Client: Which surface of the target does this minibinder cover?

Consultant: A mostly loop-and-helix patch on a DUF5675 domain-containing protein from Flavobacteriales, where leucines lie among charged side chains. All structures and binding effects here are computational predictions, not laboratory measurements.

Client: The target sequence is: MELQLLRTYMSKGTNGRLYHDGRELCKCIELGWHKNAKQRSCVPEGEYRLSKRYSSRHGWHFQLMDVPGRSLILVHPANCAERELLGCIAPVTGHTGEGRGYSSRLAMQKLKDLLFPIMDQGHIVKLLISS

The starting binder is: RELTDEEEDEVILDAHDLFLDYMEAQGLYDDIRKTYMKLDKTEQDGDIYIFKFYFYVVFEDGSRALYFGKFLFDYRNDGDDLKLLEIYLVSRSR

In silico complex, binder last:
């Protein structure tokens, strides 16, 4: 299964649209592109396998595997990238500004409802990030 | 022992979350436009680690603040969480 994240790079962040089978599932927000610098940049464009991950702060969520020069790049809820993200990706219901959105927890739940059954059956889920 | 890159990044993520919780408790969370952080120092005694961070904040009104935070992790027990020891405001300026 493959998801497509189509980015638009902006000054205060990166706004994205997330697709499956040509249908938009939700929006995303990320930090702006700063040459893959740790904590400051969104991750490079490319294709990444997603895995399930748990933490006490975020519960069940997703991790991007094998990101060049980065570790622990997650998909988790957030409504403001520059406040809350250190390079992770946050699904949002809609955008409110550059790197900002609303109802991220609802968008996150929508992704979990779609992807967790597929992952639990042992199927590979990939995220293609492009602009 | 030395931490893996993933263990260090987990500390960074957890410290950032604890910092934002502190800022929310101070009534300042919604005033934050941007944060970033720098690991200042790691002190180690066996599997017990003290992590010291600076947190840089730009507020929505354009003012800036520097905070210091001190955190403990005890790797002797699987499943332990990063523990907040202290956070304090170092300076605030415009």
């Amino acid at each position: 299964m493959e998801l497509q994240l189509l980015r638009t790079y902006m000054s205060k962040g990166t706004n994205g649209r997330l697709y499956h089978d040509g249908r938009e599932l939700c929006k995303c927000i990320e930090l702006g592109w700063h040459k893959n610098a740790k904590q400051r940049s969104c991750v490079p464009e490319g294709e990444y396998r997603l895995s399930k991950r748990y933490s006490s702060r975020h519960g069940w969520h997703f991790q991007l595997m094998d990101v060049p020069g980065r570790s622990l790049i997650l998909v988790h809820p957030a409504n403001c990238a520059e406040r809350e993200l250190l390079g992770c990706i946050a699904p949002v219901t809609g955008h409110t500004g550059e790197g900002r959105g609303y109802s991220s927890r609802l968008a996150m739940q929508k992704l979990k409802d779609l992807l967790f059954p597929i992952m639990d059956q042992g199927h590979i889920v990939k995220l293609l990030i492009s602009s | 022992r030395e931490l893996t890159d993933e263990e260090e990044d987990e500390v960074i993520l957890d410290a950032h979350d604890l910092f934002l919780d502190y800022m929310e408790a101070q009534g300042l969370y919604d005033d934050i436009r941007k944060t970033y952080m720098k690991l200042d120092k790691t002190e180690q005694d066996g599997d017990i680690y003290i992590f010291k961070f600076y947190f840089y904040v730009v507020f929505e009104d354009g003012s800036r603040a520097l905070y210091f935070g001190k955190f403990l992790f005890d790797y002797r027990n699987d499943g332990d969480d990063l523990k907040l020891l202290e956070i304090y405001l170092v300076s605030r300026s415009r």

How do they meet?

Consultant: The binder's first helix lies across target L72 and L86, with salt bridges to R53 and R57. A binder loop and the first strand meet target E82, R83 and E84. This design is the current lead.

Client: The first candidate has E10D and H16F in the helix, plus R33N and T35Q in the strand. How does it fare?

Consultant: The set is expected to hurt. Shorter D10 loses the salt bridge to target R53, N33 trades the one to target E82 for a hydrogen bond to R100, and neither F16 nor Q35 hydrogen-bonds to the target's R83 backbone. The cost can't be pinned on one mutation.

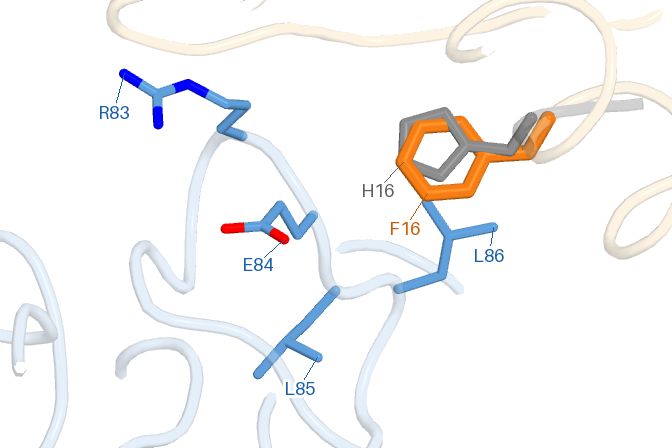
H16F beside target R83, E84 and L86, with the old side chain gray, the new one orange and target residues blue. In every panel, a dashed line is a polar contact in that particular model; some don't hold up in repeat predictions, and the text doesn't count them.

Client: What about M37N, further along the strand?

Consultant: It is expected to make little difference. Methionine and asparagine both only graze target Q39 and L86, so the current lead stays.

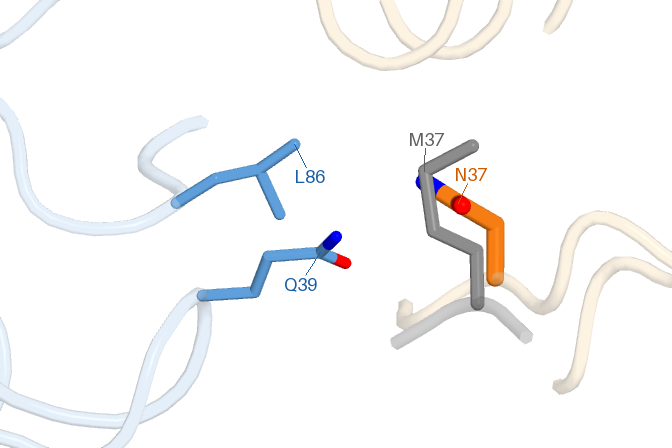
M37N near target Q39 and L86.

Client: And L13M with D17G, both in the helix?

Consultant: Together they are expected to help, and become part of the current lead. Flexible M13 keeps target L72 and reaches L74 instead of L86, perhaps fitting those leucines better. G17 gives up a salt bridge to target R57 and a hydrogen bond to H58, but its backbone bonds to R57. Either mutation could supply the gain.

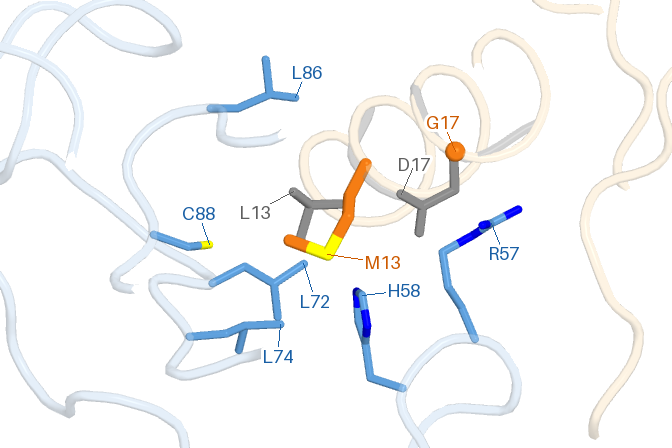
L13M and D17G with target R57, H58, L72, L74 and L86.

Client: What does E60D do, in a binder loop?

Consultant: No real change is expected. The shorter acid still forms the salt bridge to target R100. The current lead keeps E60.

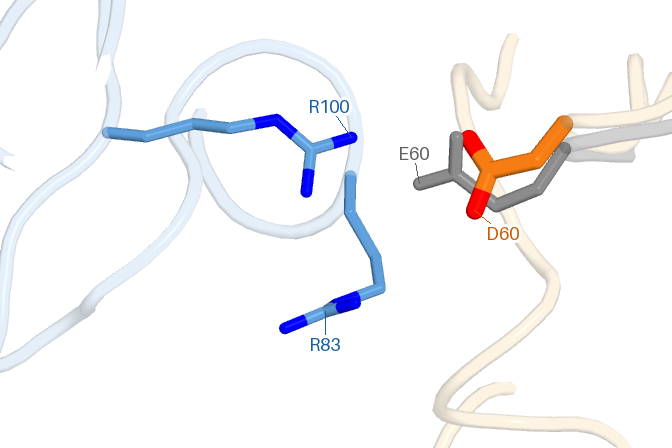
E60D with target R83 and R100.

Client: How about the helix mutations I12A and H16Q?

Consultant: The pair is expected to be roughly neutral and isn't kept. Binder position 12 hardly meets the target either way. Q16 still rests on target L86 but loses E84 and the hydrogen bond to R83's backbone, so that bond seems dispensable here.

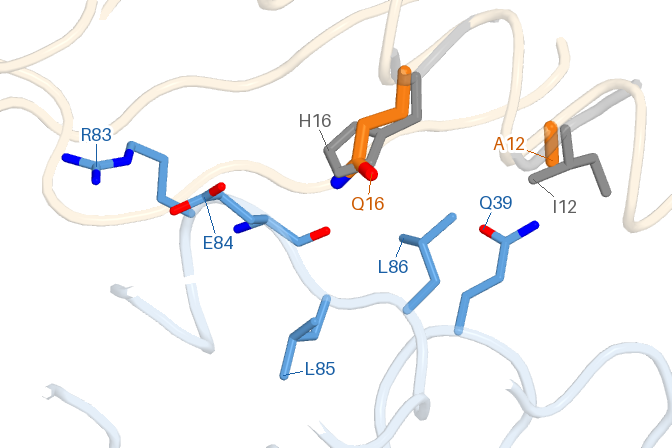
H16Q and I12A with target Q39, R83, E84 and L86.

Client: Suppose H16E comes with T35N in the strand?

Consultant: That is expected to hurt. Both positions lose hydrogen bonds to the target's R83 backbone, though N35 keeps its backbone pairing with E82. E16 also puts an acid against target E84, where repulsion may contribute.

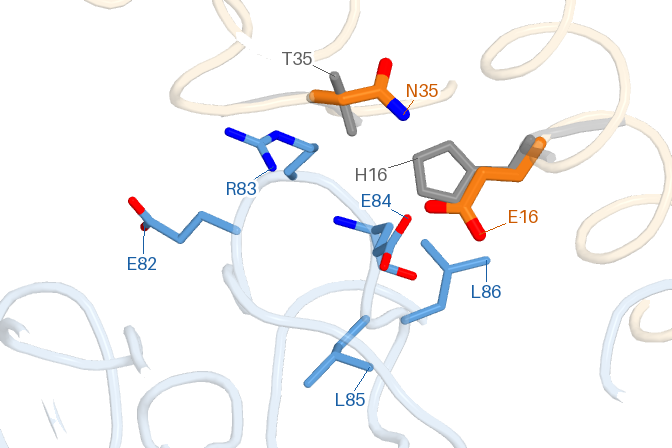
H16E and T35N with target E82, R83, E84 and L86.

Client: What happens with M13R alone?

Consultant: Arginine is expected to hurt. It hydrogen-bonds to the backbone of target L72 but loses methionine's packing against L72 and L74. A charged group probably suits this greasy spot poorly.

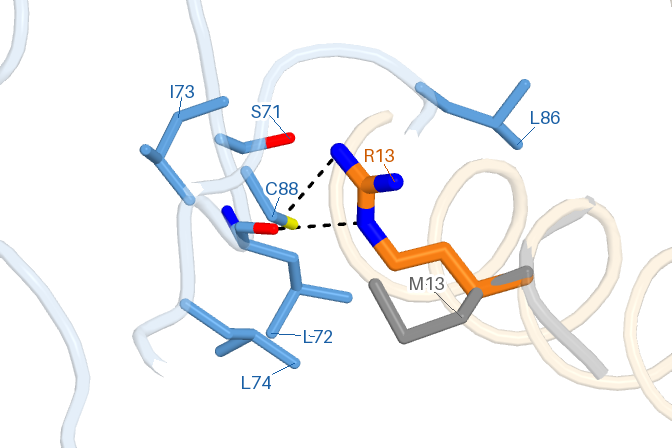
M13R with target L72, L74 and L86.

Client: And T35Y together with E60T?

Consultant: These are expected to hurt badly. Y35 loses threonine's hydrogen bonds to the target backbone at E82 and R83, perhaps because the ring is too bulky to sit close. Uncharged T60 also drops the salt bridge to target R100, so the damage may be shared.

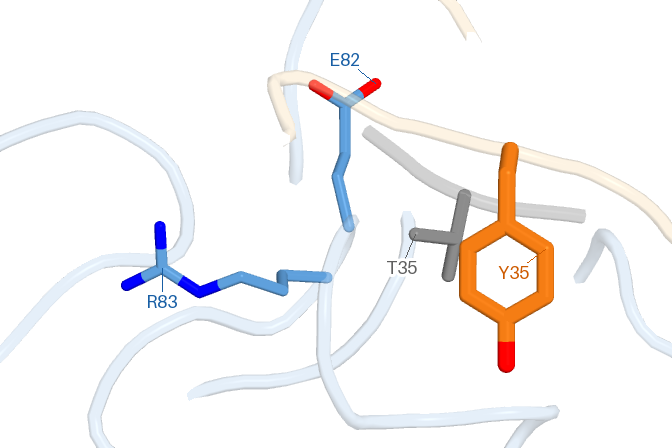
T35Y near target E82 and R83.

Client: How do D30Q and I32R do, in the loop before the strand?

Consultant: They are expected to hurt. Each adds a hydrogen bond to target R83, but binder H16 and Y29 lose theirs, and binder L20 leaves target E84. The new bonds may simply come at the neighbours' expense.

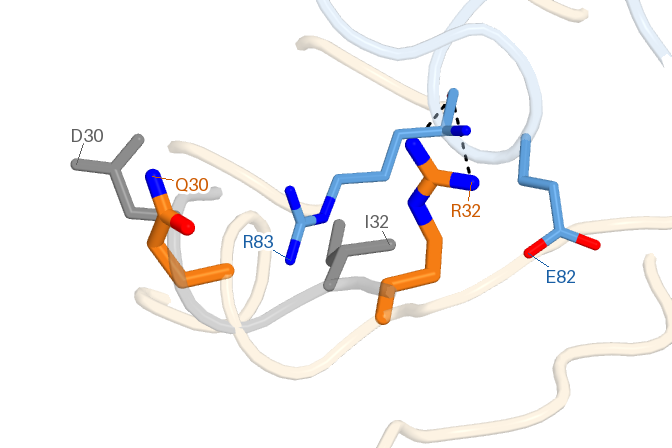
I32R and D30Q with target E82 and R83.

Client: What about L20F in the helix with I32V in that loop?

Consultant: This candidate is expected to hurt a great deal. V32 keeps isoleucine's contacts, while the larger F20 lies against target R83 instead of E84. Binder T35 loses its pairing with target E82, H16 its bond to R83, and M13 its contact with L72, suggesting a shifted fit.

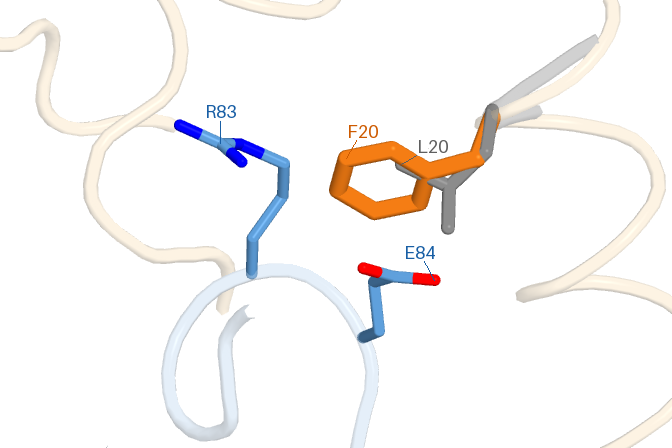
L20F with target R83 and E84.

Client: And helix mutation L18W, combined with K34Y and M37Y in the strand and E60D?

Consultant: The combination is expected to hurt severely. W18 only brushes target R57, Y34 touches E82 as lysine did, and Y37 gains contacts with Q39 and L86. But D60 misses target R100 this time, and target E82 loses both its salt bridge to binder R33 and its pairing with T35. The added rings may displace the strand.

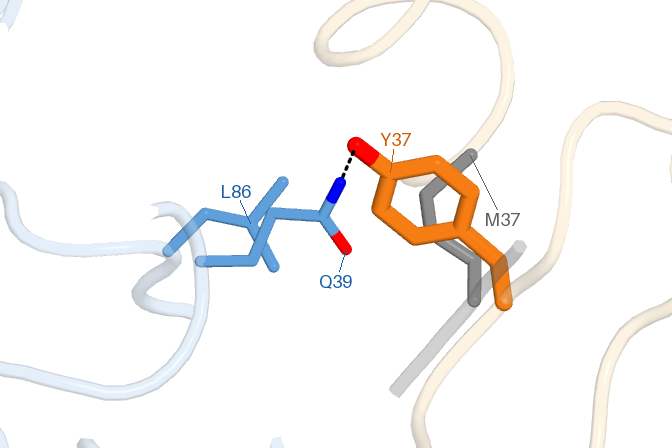
M37Y with target Q39 and L86.

Client: What does D9Q do, early in the helix?

Consultant: It is expected to help, and joins the current lead. Aspartate hydrogen-bonded to target S71. The longer, neutral glutamine bonds to target Q39 while lying against S71 and L72, and that reach probably explains the gain. Binder E6 also picks up target L72, while M13 loses it.

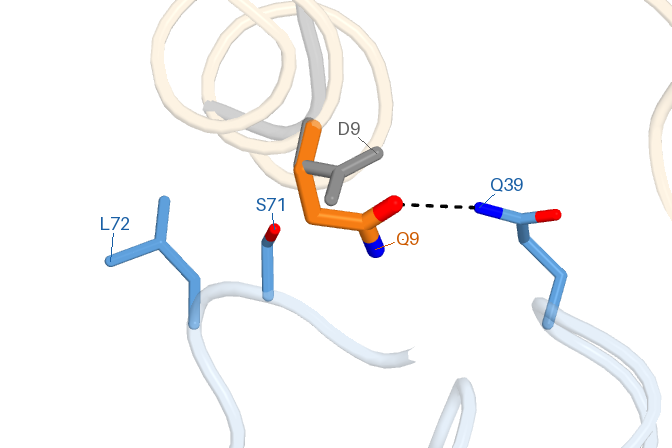
D9Q with target Q39, S71 and L72.

Client: How about E2N and Y29F in loops, with Y36T and F55V in strands?

Consultant: These are expected to help, and all enter the current lead. F29 loses tyrosine's hydrogen bond to target E84, but its ring still rests on R83 and E84. The other positions have little or no target contact before or after, so the contacts don't explain the gain.

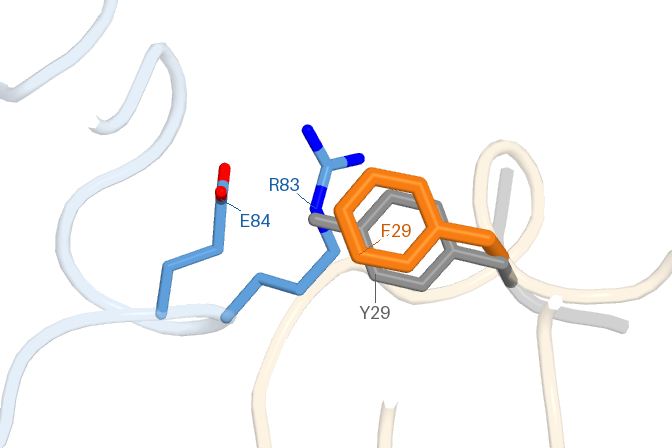
Y29F with target R83 and E84.

Client: What if H16R is paired with I32Q?

Consultant: That pairing is expected to hurt sharply. R16 keeps histidine's contacts and adds a hydrogen bond to the target's E82 backbone, while Q32 meets target R83 as isoleucine did. Binder T35 loses its bond to R83's backbone, but that hardly explains so large a drop.

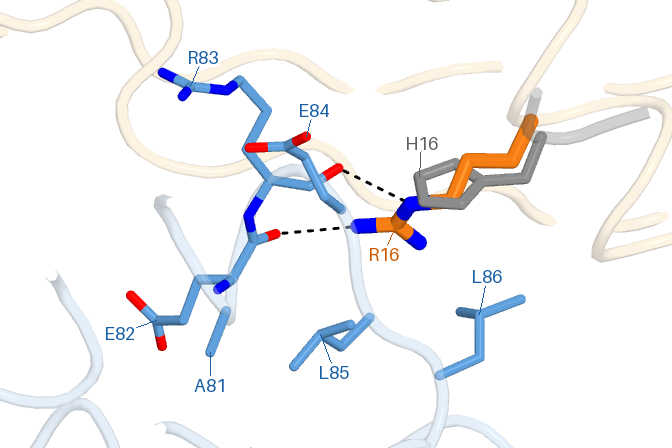
H16R with target E82, R83, E84 and L86.

Client: And H16V with D21Y, both in the helix?

Consultant: They are expected to hurt greatly. Short V16 scarcely reaches target R83 and L86, where histidine bonded and packed. Y21 cannot replace aspartate's salt bridge to target R57, and binder G17 loses R57 too. The helix probably loses support at both places.

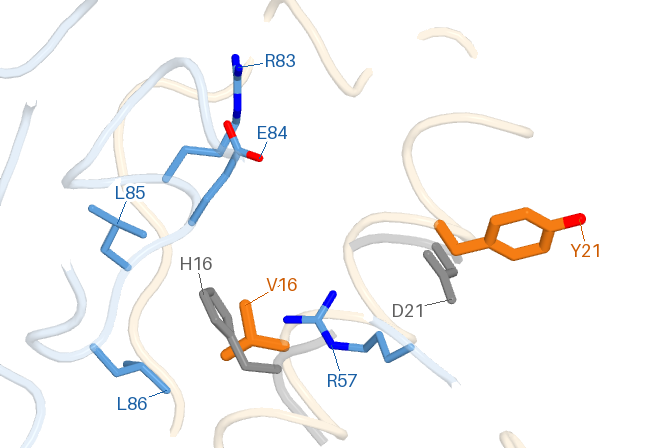
H16V and D21Y with target R57, R83, E84 and L86.

Client: What about I12N in the helix and R33K in the strand?

Consultant: They are expected to leave binding about the same, and aren't kept. N12 touches target Q39 as isoleucine did. K33 remains near the like-charged target K12 and loses the salt bridge to E82, possibly offset by new contacts from binder Q9 and M13 to target L86.

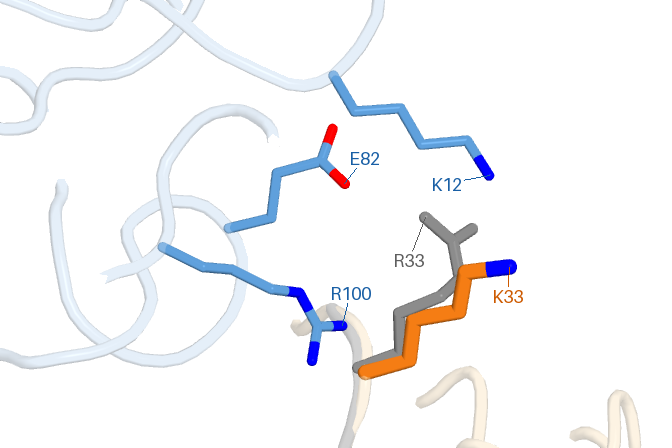
R33K with target K12, E82 and R100.

Client: Which design is best overall?

Consultant: The one carrying E2N, D9Q, L13M, D17G, Y29F, Y36T and F55V. It is expected to bind far better than the start, and its interface is predicted with confidence.

Its sequence is: RNLTDEEEQEVIMDAHGLFLDYMEAQGLFDDIRKTTMKLDKTEQDGDIYIFKFYVYVVFEDGSRALYFGKFLFDYRNDGDDLKLLEIYLVSRSR

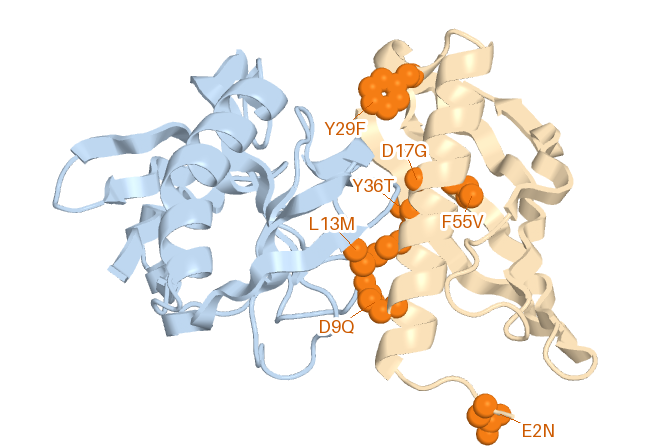
The final complex, with the target pale blue, the binder pale orange and side chains that differ from the start as orange spheres.

Client: So what does this target want from a binder?

Consultant: Along the binder's helix, the predictions favor glutamine at 9 to reach target Q39, and a nonpolar side chain at 13 by target L72 and L74, with methionine arriving alongside glycine at 17. They favor keeping H16 against target R83, E84 and L86, though glutamine seems tolerable, and L20 against E84.

At the target's E82 and R83, they favor binder F29 and I32 for packing and a compact T35 for backbone pairing, which several of the poorest candidates lose. The favored design also keeps acids at binder 10, 21 and 60, facing target R53, R57 and R100. Binder 12 and 37 tolerate small or polar replacements.

The predictions argue against arginine at binder 13 and, less certainly because those mutations come in groups, against charge at 16 or bulky rings at 20, 21 and 35. An extra hydrogen bond is no guarantee of better predicted binding.